The target is the FAD assembly factor SdhE from Spongiibacteraceae.

Target sequence: MYTENEIKRIYWGCRRGMLELDLVMVPFFEQRFRQLAERDQQRFVRLLECEDTQLFQWFLGKEQPEDADLAAIVEAINAFSKGTAP

Starting antibody Fv, numbered sequentially along each chain: VH: QVQLVQSGAEVKKPGSSVKVSCKASGGTFSSYVTSWVRQAPGQGLEWMGGILVIKGIANYAQKFQGRVTITADESTSTAYMELSSLRSEDTAVYYCARHEKSESGSSGRRYYYMAIWGQGTTVTVSS VL: QSALTQPASVSASPGQSITISCTGTSSDDGLIKYVSWYQQHPGKAPKLLIFDTSNRPSGVSHRFSGSKSGNTASLTISGLQAEDEADYYCASIALYSPLVFGTGTKVTVL

A model of the two together, with the target as the first chain:
């Protein structure tokens, strides 16, 4: 379980300096992260360590993560984005 | 060279809505975020929101949540910003803007900087 | 959010240097990252001067430089010229907003 200070640090990790990623990752973090099972929260935190160009290719669906844990959280994020599209 | 061209000035009554267009030409549209920024007379710049067209995701500044809708038409390379329930304080110049893909970096990073701006659209809200 | 704090105005004579500050709040949720700077002449759209804190786009004079120390970014204009008289805005990503502009600084060339 993450403390409120840890949650804020993870939130800052979602602010990538690439607006295309922020628009995908930040809404998912704000609306889903606290409700995720601990394993999926750890997957999200691990995803934040990935390189921005790679993250964008995964979110576009042009590539898939080879790592099963990263693949699971990318799928959850993409499913969320589909359900909240304007 | 990408250019952003906006629709013309609007005069609106309080309580109505306005929809401003921003057409991109000379480059890729769908994989960029198009942002909307406004500036009231004598005031500073204020980010309203943006849209990532290829994902169909719009995000809004908290101040405008519930009143602004940002959409896009990929076939015409045009973004739209609609602001509803207009008030006199919504009188402003509305800009669309976006960053430009860097050609120098091997990482291909895109930053929160607005390299390309539309000419602005003046919206006046008066009775 | 609150806009990033800039001085309302700065003035100097031609040939002098000026520095414009841009400060977020002192709390963790007011920290600034990846700062950009914009110049705006009356009636015109803003023009990008500096991105990613210190980088100049092609075509921007080397008289403009940017830096950041702690939660304060700075734009320095050296060799001040009459055409530098304009409004200047910083912008940054912030915790609760993907883009926050500064309050703006009017530069007057005496």
């Amino acid at each position: 379980m993450y403390t409120e200070n840890e949650i804020k640090r993870i939130y800052w990790g979602c602010r990538r300096g690439m607006l295309e990623l922020d628009l995908v990752m930040v809404p998912f973090f704000e609306q889903r992260f606290r409700q995720l099972a601990e394993r999926d929260q750890q997957r999200f935190v691990r995803l934040l360590e990935c390189e921005d160009t790679q993250l964008f290719q995964w979110f576009l669906g042009k590539e898939q993560p080879e790592d099963a844990d990263l693949a699971a959280i990318v799928e959850a994020i993409n499913a969320f984005s589909k359900g909240t599209a304007p | 060279q990408v250019q952003l061209v906006q629709s013309g000035a609007e005069v609106k009554k309080p309580g109505s809505s306005v929809k401003v267009s921003c057409k991109a030409s000379g480059g890729t549209f769908s994989s960029y975020v198009t942002s909307w920024v406004r500036q009231a007379p004598g005031q500073g710049l204020e980010w309203m929101g943006g849209i990532l067209v290829i994902k169909g995701i719009a995000n809004y500044a908290q101040k405008f949540q519930g009143r602004v809708t940002i959409t896009a038409d990929e076939s015409t390379s045009t973004a739209y910003m609609e602001l509803s329930s207009l008030r006199s304080e919504d009188t402003a110049v509305y800009y669309c803007a976006r960053h430009e893909k860097s050609e120098s970096g091997s990482s291909g990073r895109r930053y929160y900087y607005m390299a390309i701006w539309g000419q602005g659209t003046t919206v006046t809200v008066s009775s | 959010q609150s806009a990033l704090t800039q001085p309302a105005s700065v003035s100097a004579s031609p040939g002098q240097s000026i520095t414009i500050s841009c400060t977020g709040t002192s709390s963790d949720d007011g920290l600034i990252k990846y700062v950009s700077w914009y110049q705006q002449h009356p009636g015109k759209a803003p023009k990008l001067l500096i991105f990613d804190t210190s980088n100049r786009p092609s075509g921007v004079s080397h008289r403009f430089s940017g830096s950041k120390s702690g939660n304060t970014a700075s734009l320095t204009i050296s060799g001040l010229q009459a055409e530098d008289e304009a409004d200047y805005y910083c912008a940054s990503i912030a915790l609760y907003s993907p883009l926050v502009f500064g309050t703006g600084t009017k530069v007057t060339v005496l």

All structures and binding effects here are model predictions, so experiments might show something different.

## Round 1: L:A94L

In the light chain (L:), the backbone of L:A94 hydrogen-bonds to target R15. With L:A94L, the design comes out level with the parent sequence, the best design so far, and the substitution is dropped. The leucine only grazes target W12 and R15. Hydrogen bonds are both gained and lost elsewhere, and the extra bulk seems to find little use.

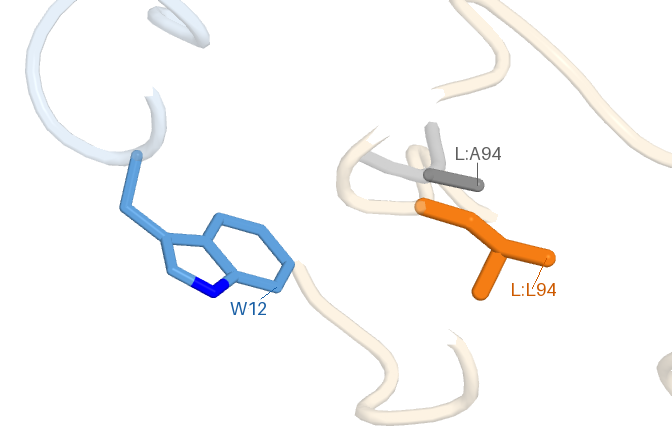
L:A94L beside target W12, with the old side chain gray, the new one orange and the target blue. These views use one predicted model apiece and draw its polar contacts as dashes; the text counts only contacts that most of the models share.

## Round 2: H:L52Y and H:R110A

In the heavy chain (H:), H:L52 rests against target E20, while H:R110 just brushes target G17. Making H:L52Y and H:R110A together puts the design behind in the prediction. No reliable pose emerges. Tyrosine may be too large for the leucine's place, but its effect cannot be separated from that of the alanine.

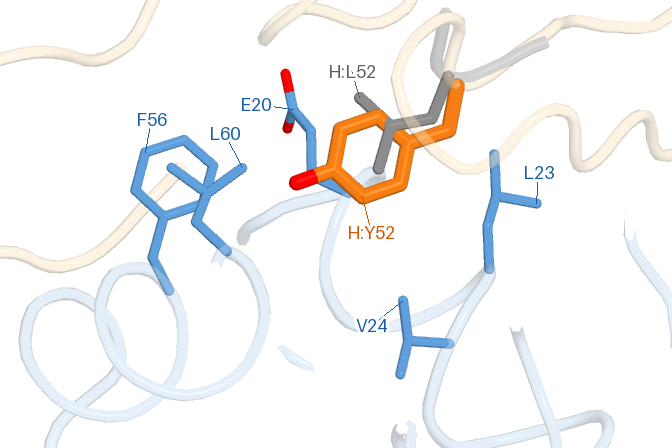
H:L52Y with target E20, L23, V24, F56 and L60.

## Round 3: L:L31E

L:L31E puts an acid in place of a CDR-L1 leucine that lies against target W12. The prediction is about even, so the parent sequence stays. Glutamate hardly reaches the indole ring, but nearby L:D29 gains a salt bridge to target K8, which may offset the lost packing.

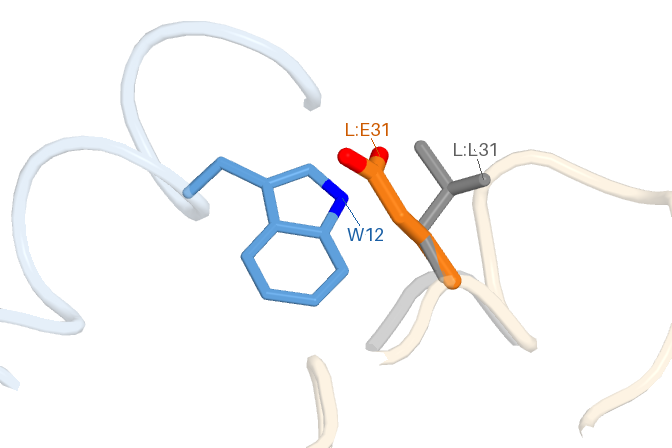
L:L31E next to target W12.

## Round 4: L:P98R

The CDR-L3 proline L:P98 sits against target R15 and L19. L:P98R comes out far behind, and the variant cannot be placed on the target with confidence. A long, positive side chain plausibly fits poorly between another arginine and a hydrophobic leucine.

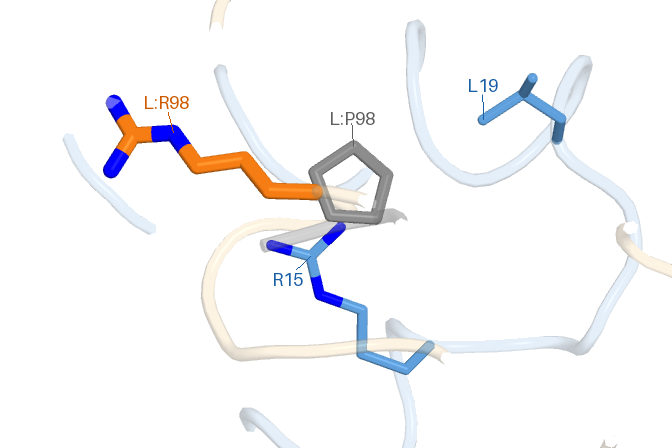
L:P98R laid onto the parent's pose, with target R15 and L19.

## Round 5: H:Y111R

H:Y111R replaces a CDR-H3 tyrosine that makes only glancing contact with target G17. The variant comes out ahead in the prediction and becomes the parent sequence.

H:R111 forms a backbone-to-backbone hydrogen bond with target G17, leans on target M18 and makes a salt bridge to target E20. Arginine probably suits this spot because its flexible stem can lie along the methionine while its charged tip reaches the acid.

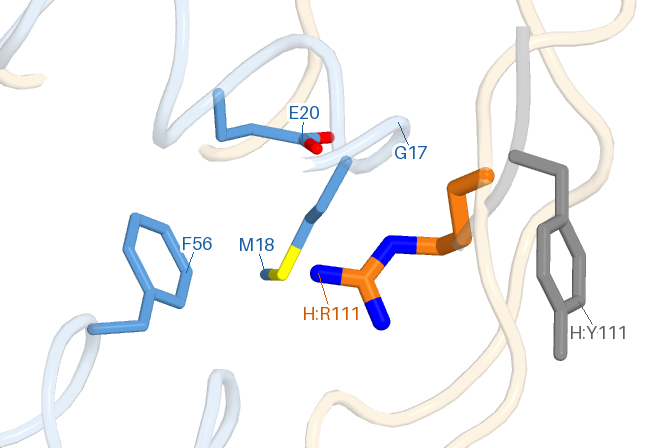
H:Y111R among target G17, M18, E20 and F56.

## Round 6: H:S104D and L:L95K

H:S104D changes a serine with no lasting target contact. L:L95K changes a leucine that nestles among target K8, Y11 and W12 and has a backbone hydrogen bond to target R15. The pair comes out behind.

Lysine keeps the contact with target W12 and forms a backbone hydrogen bond to target Y11, but loses the other packing, and L:Y96 leaves that tyrosine too. A looser hydrophobic patch is a plausible cause, though the aspartate may contribute.

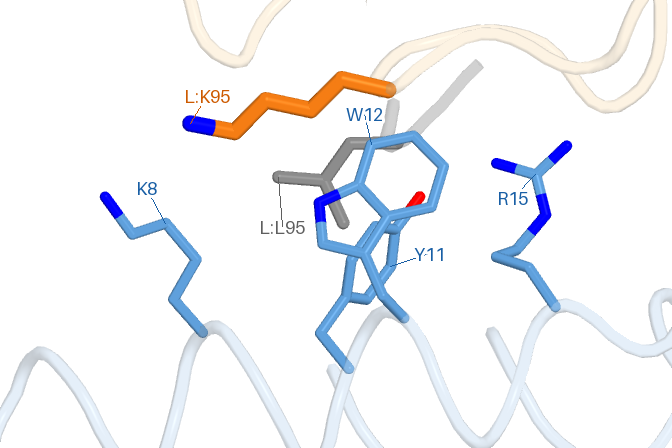
L:L95K with target K8, Y11, W12 and R15.

## Round 7: H:G105S and L:P98L

H:G105 has no steady partner on the target, and L:P98 now rests on target L19. With H:G105S and L:P98L, the design falls behind the parent sequence. The leucine reaches target L23 and V26 and makes a backbone hydrogen bond to target R15. Meanwhile L:D28 loses target K8 and W12, and H:H99 loses its hydrogen bond to target E20. The local gain may cost too much elsewhere.

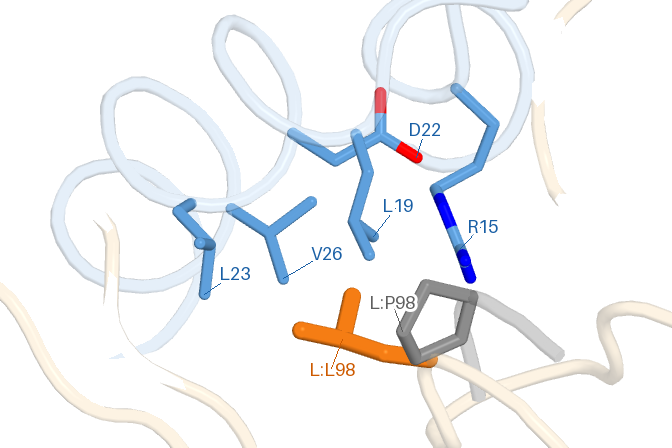
L:P98L with target R15, L19, D22, L23 and V26.

## Round 8: H:S35T and H:G50N

H:S35T and H:G50N enlarge two small residues that skim target L19 and L23, respectively. The result is roughly a tie, and neither is kept. Threonine stays at the edge of contact. Asparagine and H:L52 both meet target L23, but H:N59 gives it up, and hydrogen bonds to target N78 and E20 disappear. The gains and losses appear to cancel.

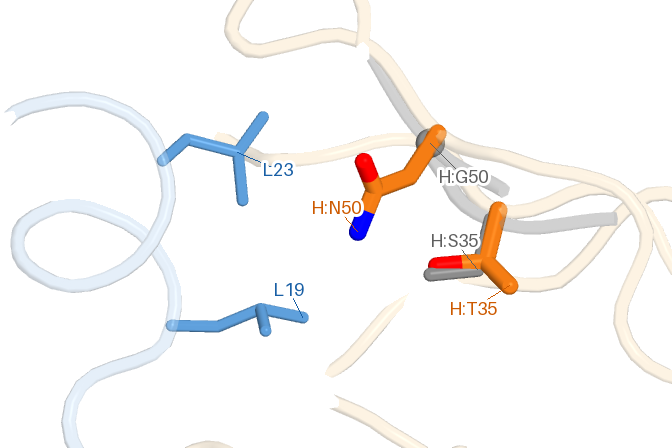
H:G50N and H:S35T near target L19 and L23.

## Round 9: L:D29W, L:K33F and L:L95Q

L:D29 forms a salt bridge with target K8, L:K33 lies along target W12, and L:L95 contacts target K8, Y11, W12 and R15. Combining L:D29W, L:K33F and L:L95Q leaves the design far behind, without a dependable pose. Removing a charge pair while reshaping the surface around the tryptophan may be too disruptive, but no single substitution can be blamed.

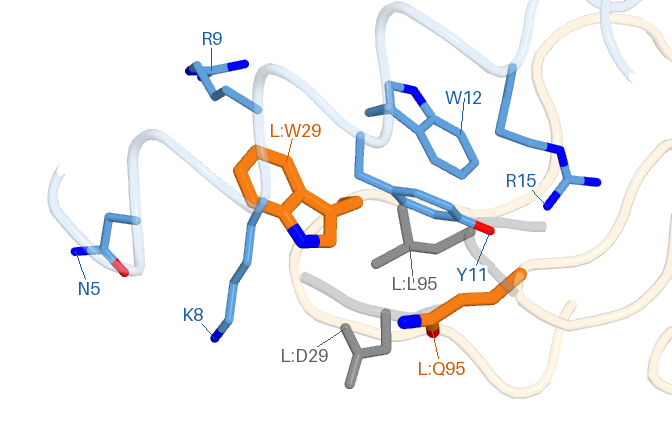
L:L95Q and L:D29W with target N5, K8, R9, Y11, W12 and R15.

## Round 10: L:P98L

L:P98L now appears alone, replacing the proline that touches target L19. It comes out behind in the prediction. Leucine spreads over target L19, D22, L23 and V26 and adds a backbone hydrogen bond to target R15. However, L:D28 and L:L31 lose contacts with target W12, and L:L95 loses target K8. In this background, proline's rigidity may help hold the light-chain loops in place.

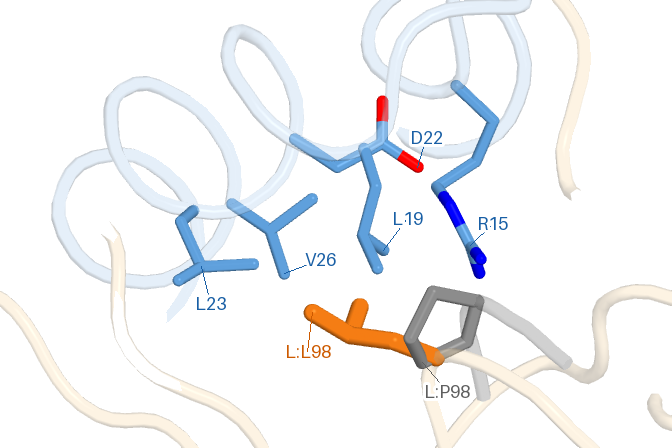
L:P98L beside target R15, L19, D22, L23 and V26.

## Round 11: H:S31D and L:L95K

H:S31D alters a CDR-H1 serine just within reach of target E20 and F56, while L:L95K again replaces the leucine against target K8, Y11 and W12. The prediction puts this variant far behind and yields no trustworthy pose. Since the same lysine accompanies a smaller drop in round 6, repulsion between H:D31 and target E20 is a reasonable suspicion.

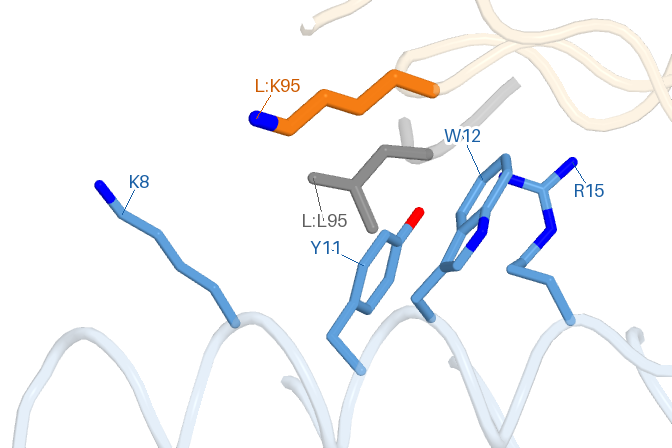
L:L95K near target K8, Y11, W12 and R15.

## Round 12: L:D29V

L:D29V exchanges the aspartate paired with target K8 for a branched hydrophobic residue. This single substitution comes out far behind. The pose is too uncertain to read, but valine cannot form a salt bridge, which suggests that the charge pair matters. Aspartate may also support the shape of CDR-L1.

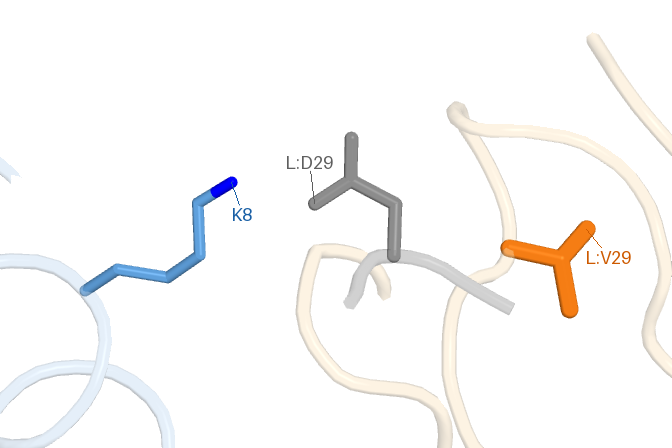
L:D29V laid onto the parent's pose, with target K8.

## Round 13: H:I57M and L:L95Y

H:I57, in CDR-H2, covers target L23, V24 and S81, and L:L95 contacts target K8, Y11, W12 and R15. Together, H:I57M and L:L95Y land behind the parent sequence. Methionine keeps target V24 and S81 but misses target L23. Tyrosine preserves the leucine's contacts, yet L:D28 and L:Y96 lose theirs. Either poorer heavy-chain packing or crowding by the ring could be responsible.

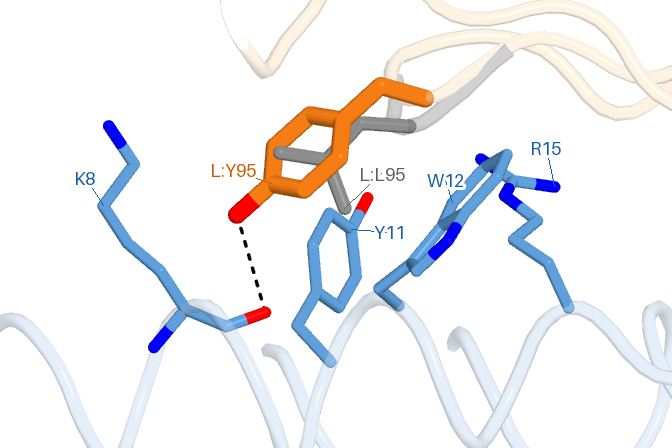
L:L95Y with target K8, Y11, W12 and R15.

## Round 14: L:L95H

L:L95H changes only the leucine lying on target K8, Y11 and W12. The design comes out behind. Histidine touches the same residues and hydrogen-bonds to the backbone of target K8, but the bond to target R15 goes, and L:D28 again loses its contacts. In this parent sequence, leucine seems to fit its surroundings better than a flat, polar ring does.

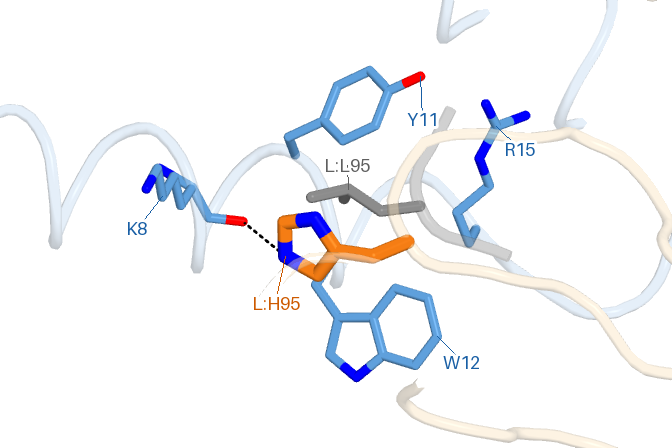
L:L95H among target K8, Y11, W12 and R15.

## Round 15: H:H99D, H:Y113R and L:P98L

H:H99 touches and hydrogen-bonds to target E20, H:Y113 has no persistent target contact, and L:P98 rests on target L19. With H:H99D, H:Y113R and L:P98L, the design comes out far ahead in the prediction, and all three enter the parent sequence.

Neither new heavy-chain residue holds a steady contact with the target, while L:L98 lies across target D22, L23 and V26. L:K33 gains hydrogen bonds to the backbone of target W12 and R15, and L:Y34 meets target R16. L:L95 withdraws from target K8 and W12.

Because L:P98L alone falls behind, the gain depends on one or both heavy-chain substitutions. Perhaps they reshape CDR-H3 so that the light chain sits differently, but the contacts do not establish how.

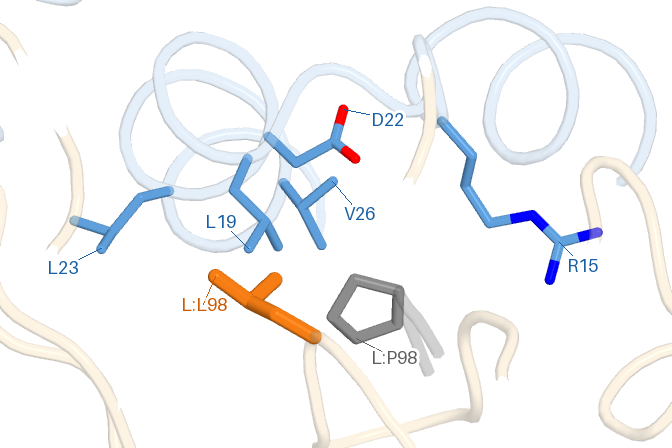
L:P98L alongside target R15, L19, D22, L23 and V26.

## Round 16: H:R110G and L:L95K

H:R110G removes a side chain from a position that brushes target G17, and L:L95K replaces a leucine now resting only on target Y11. This pair comes out ahead and is carried forward.

Both new residues make only faint contact, glycine with target G17 and lysine with target Y11 and E30. The neighboring H:R109, however, gains a salt bridge to target E20 and settles against target F56. Glycine's flexibility may allow that reach, though neither substitution is tested alone. Lysine may be easier to accept than in rounds 6 and 11 because the leucine has already lost most of its packing.

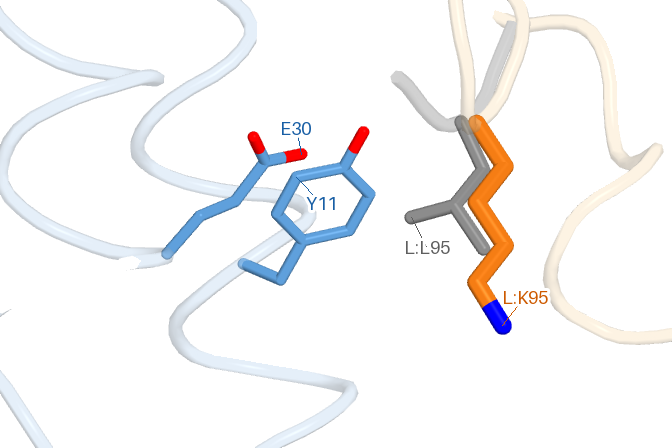
L:L95K with target Y11 and E30.

## Round 17: H:I57E, L:Y34F and L:L98V

H:I57 lies on target L23, V24 and S81, L:Y34 on target R16, and L:L98 on target D22, L23 and V26. The combination of H:I57E, L:Y34F and L:L98V falls far behind and is discarded. No reliable pose is available. A charge against hydrophobic target residues is a likely cost, although the shorter valine or the missing tyrosine hydroxyl could also matter.

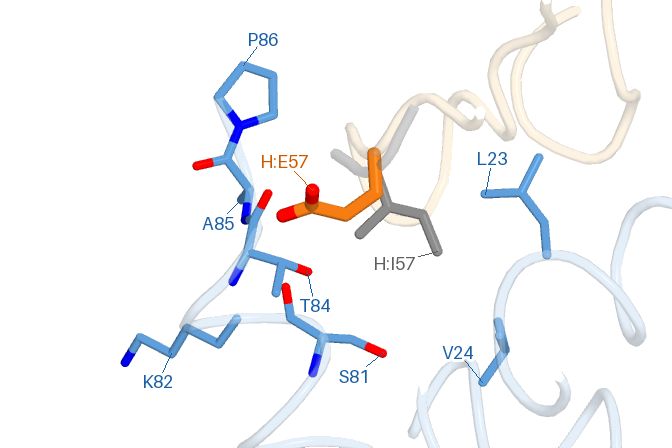
H:I57E laid onto the parent's pose, with target residues including L23, V24 and S81.

## What the predictions favor

The best design comes from round 16 and stands far ahead of the start, with a confidently predicted interface. It carries H:H99D, H:R110G, H:Y111R, H:Y113R, L:L95K and L:P98L.

Final sequence: VH: QVQLVQSGAEVKKPGSSVKVSCKASGGTFSSYVTSWVRQAPGQGLEWMGGILVIKGIANYAQKFQGRVTITADESTSTAYMELSSLRSEDTAVYYCARDEKSESGSSGRGRYRMAIWGQGTTVTVSS VL: QSALTQPASVSASPGQSITISCTGTSSDDGLIKYVSWYQQHPGKAPKLLIFDTSNRPSGVSHRFSGSKSGNTASLTISGLQAEDEADYYCASIAKYSLLVFGTGTKVTVL

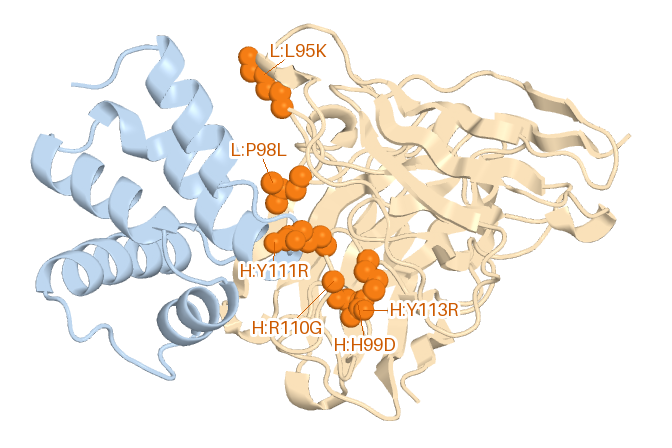
The whole final complex, with the target pale blue, the binder pale orange and side chains that differ from the start as orange spheres.

The predictions favor complementary charge at two sites. Target E20 suits a CDR-H3 arginine, first H:R111 and finally H:R109, which also lies against target M18 and F56. Target K8 suits a CDR-L1 aspartate, earlier L:D29 and finally L:D28. Between these sites, H:R111, H:Y112 and L:K33 hydrogen-bond to the backbone of the target loop from R15 to G17.

Hydrophobic side chains are favored along the target helix from L19 to V26, supplied by H:V33, H:L52, H:I57 and L:L98, the last only alongside the CDR-H3 substitutions of round 15. On one flank, L:L31 and the long stem of L:K33 cover target W12. On the other, H:I54 meets target L60 while H:K55 hydrogen-bonds to target F59 and N78.

The predictions argue against removing the acid at L:D29 or placing arginine at L:98. Less certainly, since these come in combinations, they disfavor acids at H:31 and H:57 and a large ring at H:52. Leucine is preferred at L:95 for as long as it sits among target K8, Y11 and W12, so a substitution that falls behind in one parent sequence can be worth retesting once its surroundings change.